Nanobody variants against a DUF190 domain protein

The target is a DUF190 domain-containing protein from Ktedonobacterales. Its site centres on a helical stretch from Glu84 to Ser96, which presents hydrophobic Leu91 and Val92 among polar and charged neighbours. Around it lie Arg41 and His42, a loop from Val98 to Gly101, and the strand residues Arg12, Lys14, Ile103 and Ser105.

Target sequence: MANQLRASSRLRGKRLRIFIGEEQKQQGRPLYQLLLEAAYRHGALVATVLRGIEGFGPQQRLATNRFSDIAENLPLIVDIVIQEQRLSSLLVELDSLVEQGMITSTPIEMLLPGGDA

Starting nanobody: QVQLQESGGGLVQAGGSLRLSCTASGRTFSIVLMGWFRQAPGKEREFVATVLRRRNFTDYADSVKGRFTISRDNAKNTVYLQMNSLKPEDTAVYYCAAMLEGSFSLDDNFDYWGQGTQVTVSS

Computed backbone of the complex, before any changes:
């Protein structure tokens, strides 16, 4: 087991995933955009919006365009990586923004390049 | 404005259990996140656990996972910390804290804090 190279900084945090529809809006703006901005404001290290080609949420309605249903609201995942000490303030804003979406949290270790690299 | 009142601290033998309570009063509808922090003598205050008011979203410090459980009763504006399998290193003053809607505080700067309750775990 030769993989003992220690990252020069091991930071603990969370990967948050917010499951929303691409047509969801808050205050007239796309919700995914607001979530990305919130992540940036609260110092998230990485945030990405992922678009699903099909899927379903808690209401178990399939979102797809396979059936030529043009009004289908395709799923998005807003994926955020944030340090533990910054998590609380982000959660407060996410709770206010996400009224109808699922948020999941996964503990993570972030392996960041150190000053020695 | 919000006031937080802790209770349930005390002296307990290692391996024992305690349950802390924290009741919020005042303008409580603005509270989004509540939690527990602790401070041992000579040490900095450290995070223990948080819970969102409106979602089943809890978070725990690694040192307490599997032993402590945070829960809430929104009708009573109360959060609880069930502390099991207590160790001497859990000895600290435990503080309740609340973060309001619109807060941008970083690094455990919650908007409101209780006065603290002492937990002492003897060997």
């Amino acid at each position: 087991m030769a993989n003992q190279l220690r990252a020069s900084s091991r930071l603990r945090g969370k990967r948050l995933r917010i499951f929303i529809g691409e047509e969801q809006k808050q205050q007239g703006r796309p919700l995914y955009q607001l979530l990305l901005e919130a992540a940036y404001r609260h110092g998230a290290l990485v945030a990405t919006v992922l678009r699903g080609i099909e899927g379903f949420g808690p209401q178990q309605r399939l979102a797809t365009n396979r059936f030529s249903d043009i009004a289908e609201n395709l799923p998005l995942i807003v994926d955020i990586v944030i340090q533990e000490q910054r998590l609380s303030s982000l959660l407060v804003e996410l709770d206010s923004l996400v009224e109808q979406g699922m948020i999941t949290s996964t503990p993570i270790e972030m392996l960041l390049p150190g000053g020695d690299a | 404005q919000v006031q937080l009142q802790e209770s349930g601290g005390g002296l307990v033998q290692a391996g024992g259990s305690l349950r802390l309570s924290c009741t919020a009063s005042g303008r409580t509808f603005s509270i989004v996140l509540m939690g527990w922090f602790r401070q041992a003598p000579g040490k900095e205050r450290e995070f223990v656990a948080t819970v969102l008011r409106r979602r089943n979203f809890t978070d725990y410090a690694d040192s307490v996972k599997g032993r402590f459980t945070i829960s809430r009763d929104n009708a009573k504006n109360t959060v609880y910390l069930q502390m099991n399998s207590l160790k001497p290193e859990d000895t600290a003053v435990y503080y309740c804290a609340a973060m309001l809607e619109g807060s941008f505080s970083l690094d455990d700067n919650f908007d409101y804090w209780g006065q603290g309750t002492q937990v002492t775990v003897s060997s």

Numbering is sequential along each chain, with no antibody scheme applied. All structures here are predicted, and every binding outcome is computed from them rather than measured. The starting nanobody serves as the current lead until a variant displaces it.

With glutamate in place of the binder's Leu100 and serine in place of its Phe110, the predicted complex seems more loosely bound. These CDR3 residues graze the target's Val92 and rest against its Ser88, respectively. The variant has no reliable placement, possibly because both changes remove hydrophobic surface.

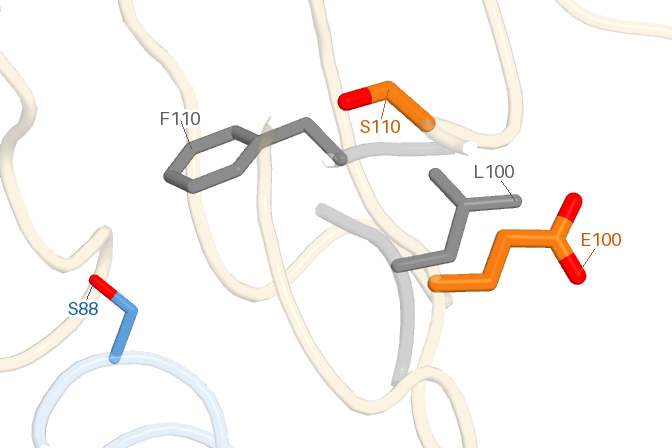
Serine in place of Phe110 and glutamate in place of Leu100 are shown with target Ser88, with old side chains gray, new ones orange and target residues blue. Here and below, any dashes link polar atoms that lie close in one sampled model; only those that persist from model to model count as bonds in the text.

The variant with asparagine in place of Arg54 and glutamine in place of Asp107 looks, in prediction, neither better nor worse than the current lead. Asn54 in CDR2 trades a salt bridge to the target's Asp95 for neutral hydrogen bonding. Gln107 in CDR3 keeps the backbone bond to target Gln85 and adds hydrogen bonds to Ser88. Gains and losses may cancel, and neither change is kept.

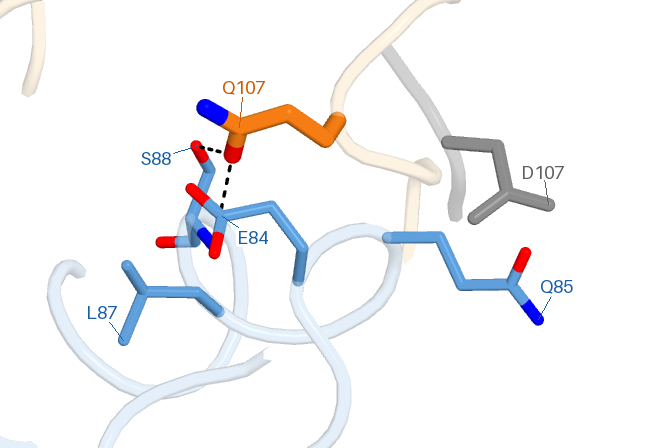
Glutamine in place of Asp107 is shown with target Glu84, Gln85, Leu87 and Ser88, the old binder laid onto the new pose.

If the binder takes on serine in place of Phe29 and arginine in place of Glu101, its engagement with the target is predicted to improve. Position 29 in CDR1 makes no lasting contact either way, and position 101 in CDR3 still only brushes the target's Val92 and Ser96, though the binder's Arg54 now lies against Asp95. A positive charge may suit the surroundings of that aspartate better than a negative one, but the contacts do not settle the cause. Both changes enter the current lead.

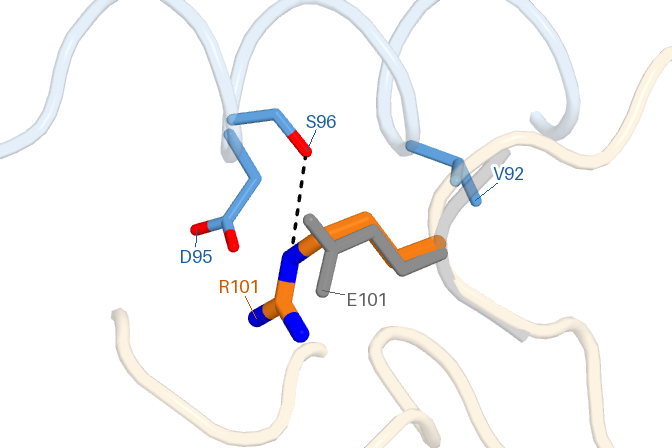
Arginine in place of Glu101 is shown with target Val92, Asp95 and Ser96.

Isoleucine in place of Leu52 and lysine in place of Arg55, both in CDR2, make the binder's predicted binding far worse. Leu52 only skims the target's Leu91, whereas Arg55 pairs with Asp95, lies against Ile103 and hydrogen-bonds to the backbone of Val98 and Gly101. No dependable pose emerges. Lysine keeps the charge but may be unable to reproduce the spread of bonds from arginine's flat guanidinium group.

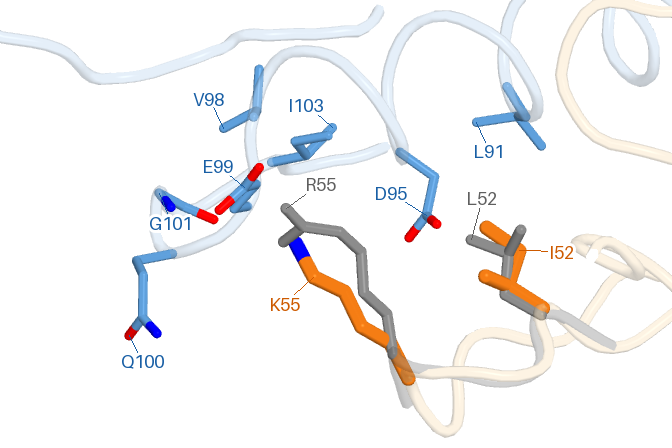
Lysine in place of Arg55 and isoleucine in place of Leu52 are laid onto the earlier design's pose, with target Leu91, Asp95, the Val98 to Gly101 loop and Ile103.

With glycine in place of Arg101 and tyrosine in place of Phe104, the binder is predicted to fall far short of the current lead. In the lead, Arg101 brushes the target's helix and Phe104 rests on its His42. The variant cannot be placed with confidence. Glycine removes a charge and may loosen CDR3, but its effect cannot be separated from that of the added hydroxyl.

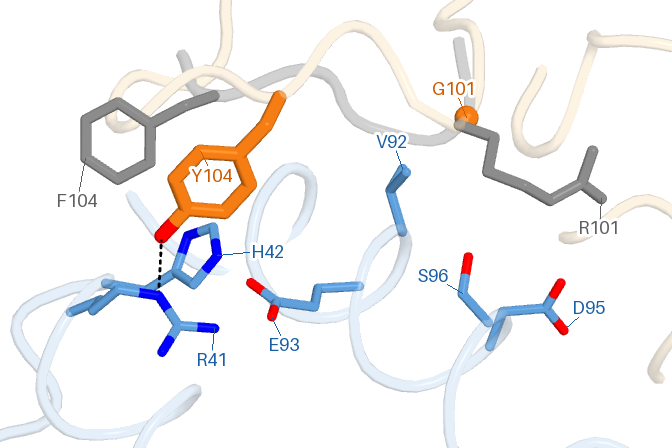
Tyrosine in place of Phe104 and glycine in place of Arg101 are shown with target Arg41, His42, Val92, Glu93, Asp95 and Ser96.

With glutamine in place of Asp59 and threonine in place of Asp107, the modelled complex seems much more loosely bound. Asp59 in CDR2 forms a salt bridge with the target's Lys14, despite the like charge of Glu84 nearby, and Asp107 bonds to target Gln85 through its backbone. The pose becomes uncertain, plausibly because glutamine cannot supply the charge pairing, though threonine's branching may also disturb CDR3.

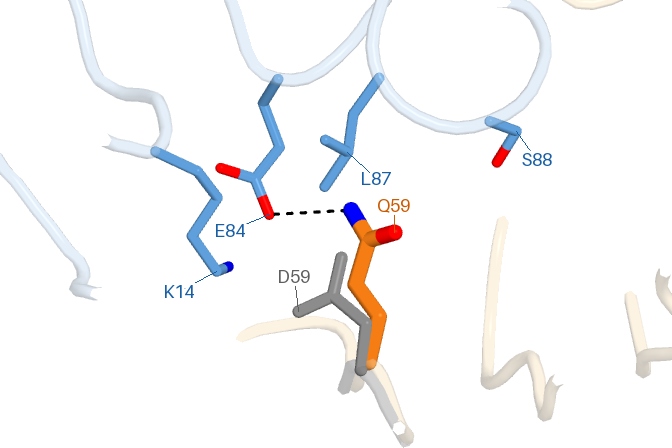
Glutamine in place of Asp59 is shown with target Lys14, Glu84, Leu87 and Ser88.

The variant with tyrosine in place of Leu33 and asparagine in place of Arg54 is predicted to be a far worse binder than the current lead. Leu33 in CDR1 fits against the target's Ser88 and Val92, while Arg54 engages Asp95 and the Glu99 backbone. No clear binding mode remains. Asn54 was tolerated in an earlier pairing, so suspicion falls on the tyrosine, which may be too bulky here.

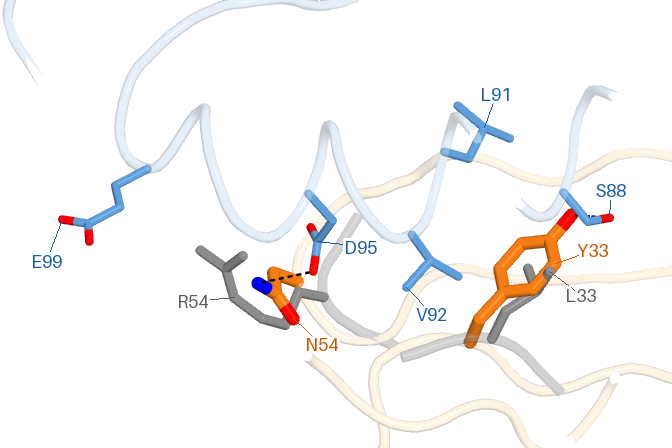
Tyrosine in place of Leu33 and asparagine in place of Arg54 are shown with target Ser88, Leu91, Val92, Asp95 and Glu99.

If the binder takes on glutamate in place of Leu33 and tyrosine in place of Phe57, its predicted engagement is severely impaired. Leu33 covers the target's Val92, and Phe57 in CDR2 lies on its Leu91 and Ser105. The variant finds no settled position, perhaps because both changes bring polar groups into largely hydrophobic contacts.

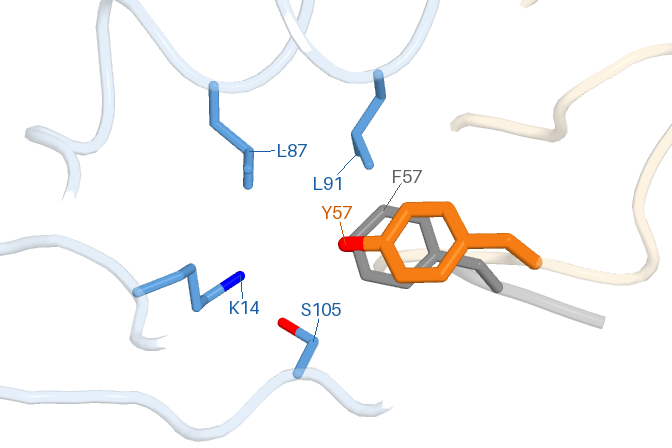
Tyrosine in place of Phe57 is shown with target Lys14, Leu87, Leu91 and Ser105.

Serine in place of Asp59 and tyrosine in place of Ser103 make the binder bind far worse in the model. Serine cannot keep the salt bridge to the target's Lys14, and tyrosine adds a large ring where CDR3 only skims target His42. Without a trustworthy pose, either could be responsible.

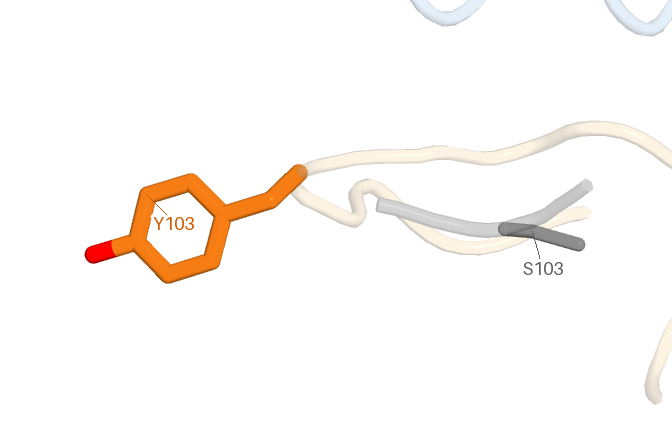
Tyrosine in place of Ser103 is laid onto the earlier design's pose, with no target residue close enough to be drawn.

With histidine in place of Arg55 and tyrosine in place of the binder's Ser105, the binder is expected to trail the current lead by a wide margin. Its placement is unresolved. Histidine is shorter and mostly neutral, so it probably cannot span the target's Asp95 and the loop beyond. Tyrosine may also crowd the spot where the backbone of Ser105 bonds to target Ser89.

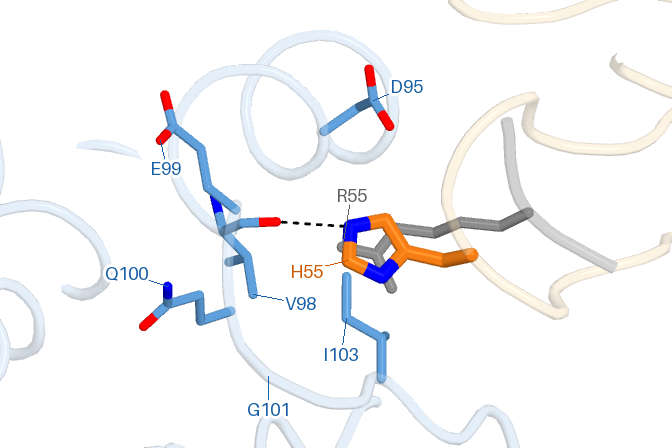
Histidine in place of Arg55 is shown with target Asp95, the Val98 to Gly101 loop and Ile103.

With tryptophan in place of Phe57 and valine in place of Gly102, the computed complex seems far more loosely bound. Phe57 sits on the target's Leu91 and Ser105, and Gly102 in CDR3 grazes its Val92. No convincing arrangement results. The larger ring may not fit, or the loop may need a backbone shape that glycine allows and valine resists.

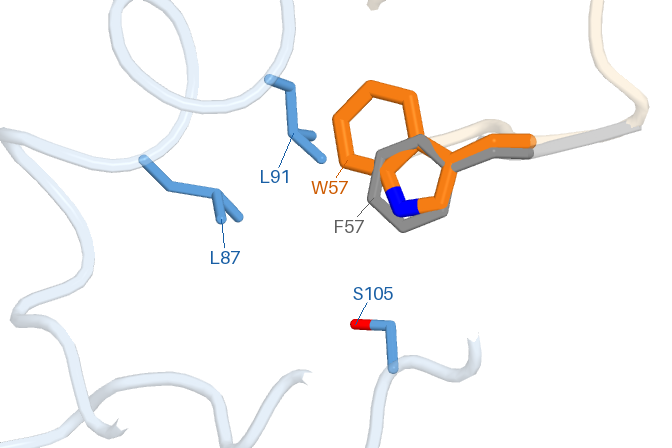
Tryptophan in place of Phe57 is shown with target Leu87, Leu91 and Ser105.

The variant with lysine in place of Arg54 and aspartate in place of Arg55 looks like a much worse binder in prediction. Both arginines pair with the target's Asp95 in the current lead, and the variant has no firm pose. Aspartate would put a negative charge beside that carboxylate and could not donate Arg55's hydrogen bonds to the target's loop.

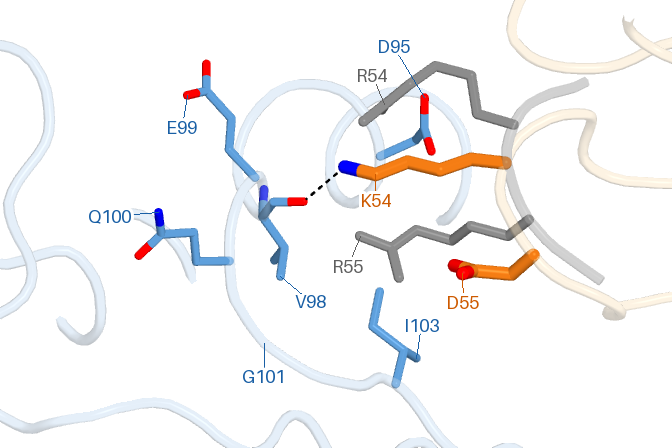
Lysine in place of Arg54 and aspartate in place of Arg55 are shown with target Asp95, the Val98 to Gly101 loop and Ile103.

If the binder takes on asparagine in place of Asp108 and tyrosine in place of Phe110, its engagement is predicted to be enhanced. Asp108 in CDR3 hardly reaches the target, whereas Asn108 settles against its Gln85 with a backbone hydrogen bond. Tyr110 keeps the ring contact with target Ser88 and adds a hydrogen bond to it. These polar gains seem to outweigh losses elsewhere, including the binder's Leu33 contact with Val92 and its Arg55 salt bridge to Asp95. Both changes join the current lead.

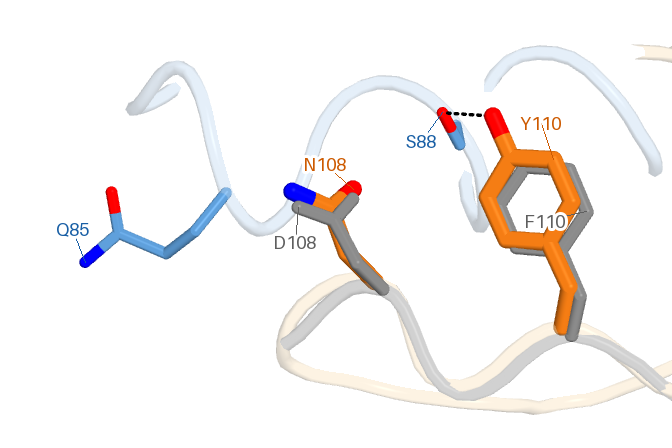
Asparagine in place of Asp108 and tyrosine in place of Phe110 are shown with target Gln85 and Ser88.

Methionine in place of Arg53 and threonine in place of Phe104 make predicted binding far better. Position 53 in CDR2 has no stable contact before or after, and Thr104 gives up the phenylalanine's contacts with the target's Arg41 and His42. The gains appear elsewhere: the binder's Leu33 returns to Val92, and its Asp107 now meets Arg86 and the Ser89 backbone, while its Ser105 lets go of Ser89. Removing the ring may let CDR3 reseat itself, although neither change is tested alone. Both are carried forward.

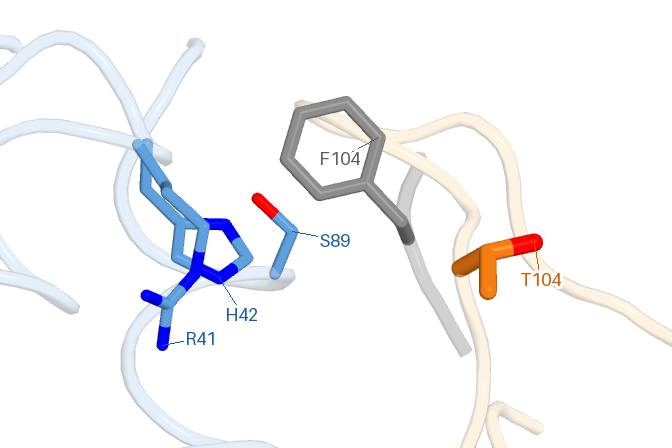
Threonine in place of Phe104 is shown with target Arg41, His42 and Ser89.

With phenylalanine in place of Thr104 and asparagine in place of Asp107, the binder is predicted to underperform the current lead badly. Phe104 regains the target's His42, but position 107 loses its salt bridge to Arg86 and its bonds to Ser89, reverting to the backbone bond with Gln85. This suggests the reseated loop matters more than the ring contact, though either change could have undone it.

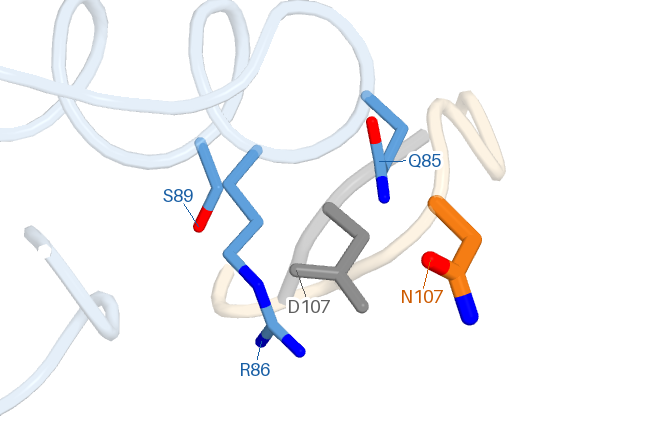
Asparagine in place of Asp107 is shown with target Gln85, Arg86 and Ser89.

With isoleucine in place of Leu52 and serine in place of Asp59, the predicted complex seems much more loosely bound. Ile52 makes fuller contact with the target's Leu91 and reaches Asp95, but Ser59 loses the salt bridge to Lys14, and the binder's Asp107 loses contacts with Arg86 and Ser89. Every variant lacking Asp59 fares poorly, which points to that charge, although each carries a second change.

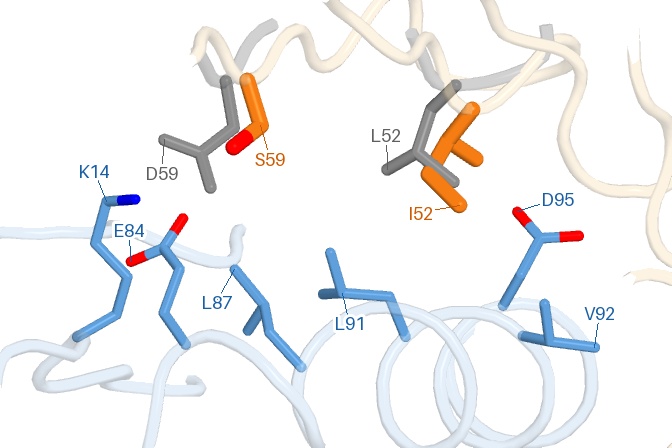
Serine in place of Asp59 and isoleucine in place of Leu52 are shown with target Lys14, Glu84, Leu87, Leu91, Val92 and Asp95.

The best design overall carries Ser29, Met53, Arg101, Thr104, Asn108 and Tyr110. It has a confidently modelled interface and is predicted to bind far better than the starting nanobody.

Final nanobody: QVQLQESGGGLVQAGGSLRLSCTASGRTSSIVLMGWFRQAPGKEREFVATVLMRRNFTDYADSVKGRFTISRDNAKNTVYLQMNSLKPEDTAVYYCAAMLRGSTSLDNNYDYWGQGTQVTVSS

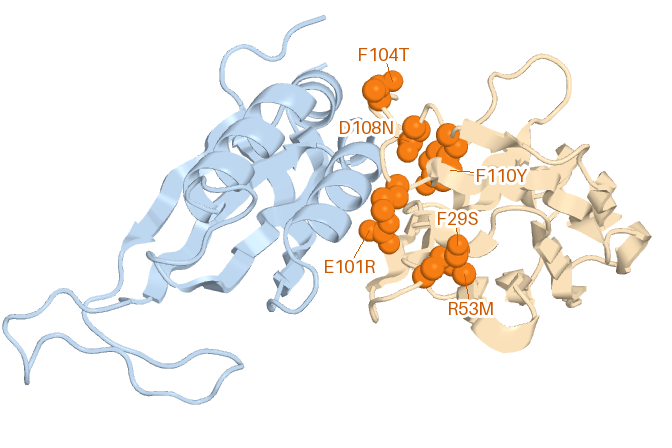
The whole final complex is shown with the target pale blue, the binder pale orange and side chains that differ from the start as orange spheres.

For this target, the predictions favor a hydrophobic centre, with the binder's Val32, Leu33 and Met99 covering target Val92 and its Phe57 lying on Leu91. Around that centre they favor matched charges, as in the final model: binder Asp59 with Lys14, framework Asp62 with Arg12, Asp107 with Arg86 and Arg101 with Asp95. Binder position 55 appears to need arginine for bonding to the target's loop backbone, while position 54 can be more forgiving. In CDR3, the favored combination has Asn108 and Tyr110 hydrogen-bonding to target Ser88, a small residue at 104, and Leu106 against target His42. The predictions argue against replacing Arg55, removing the charge at 59 or, once it pairs with Arg86, at 107, and putting larger or more polar side chains at 33 and 57. Since every variant combines changes, these preferences for single positions remain inferences.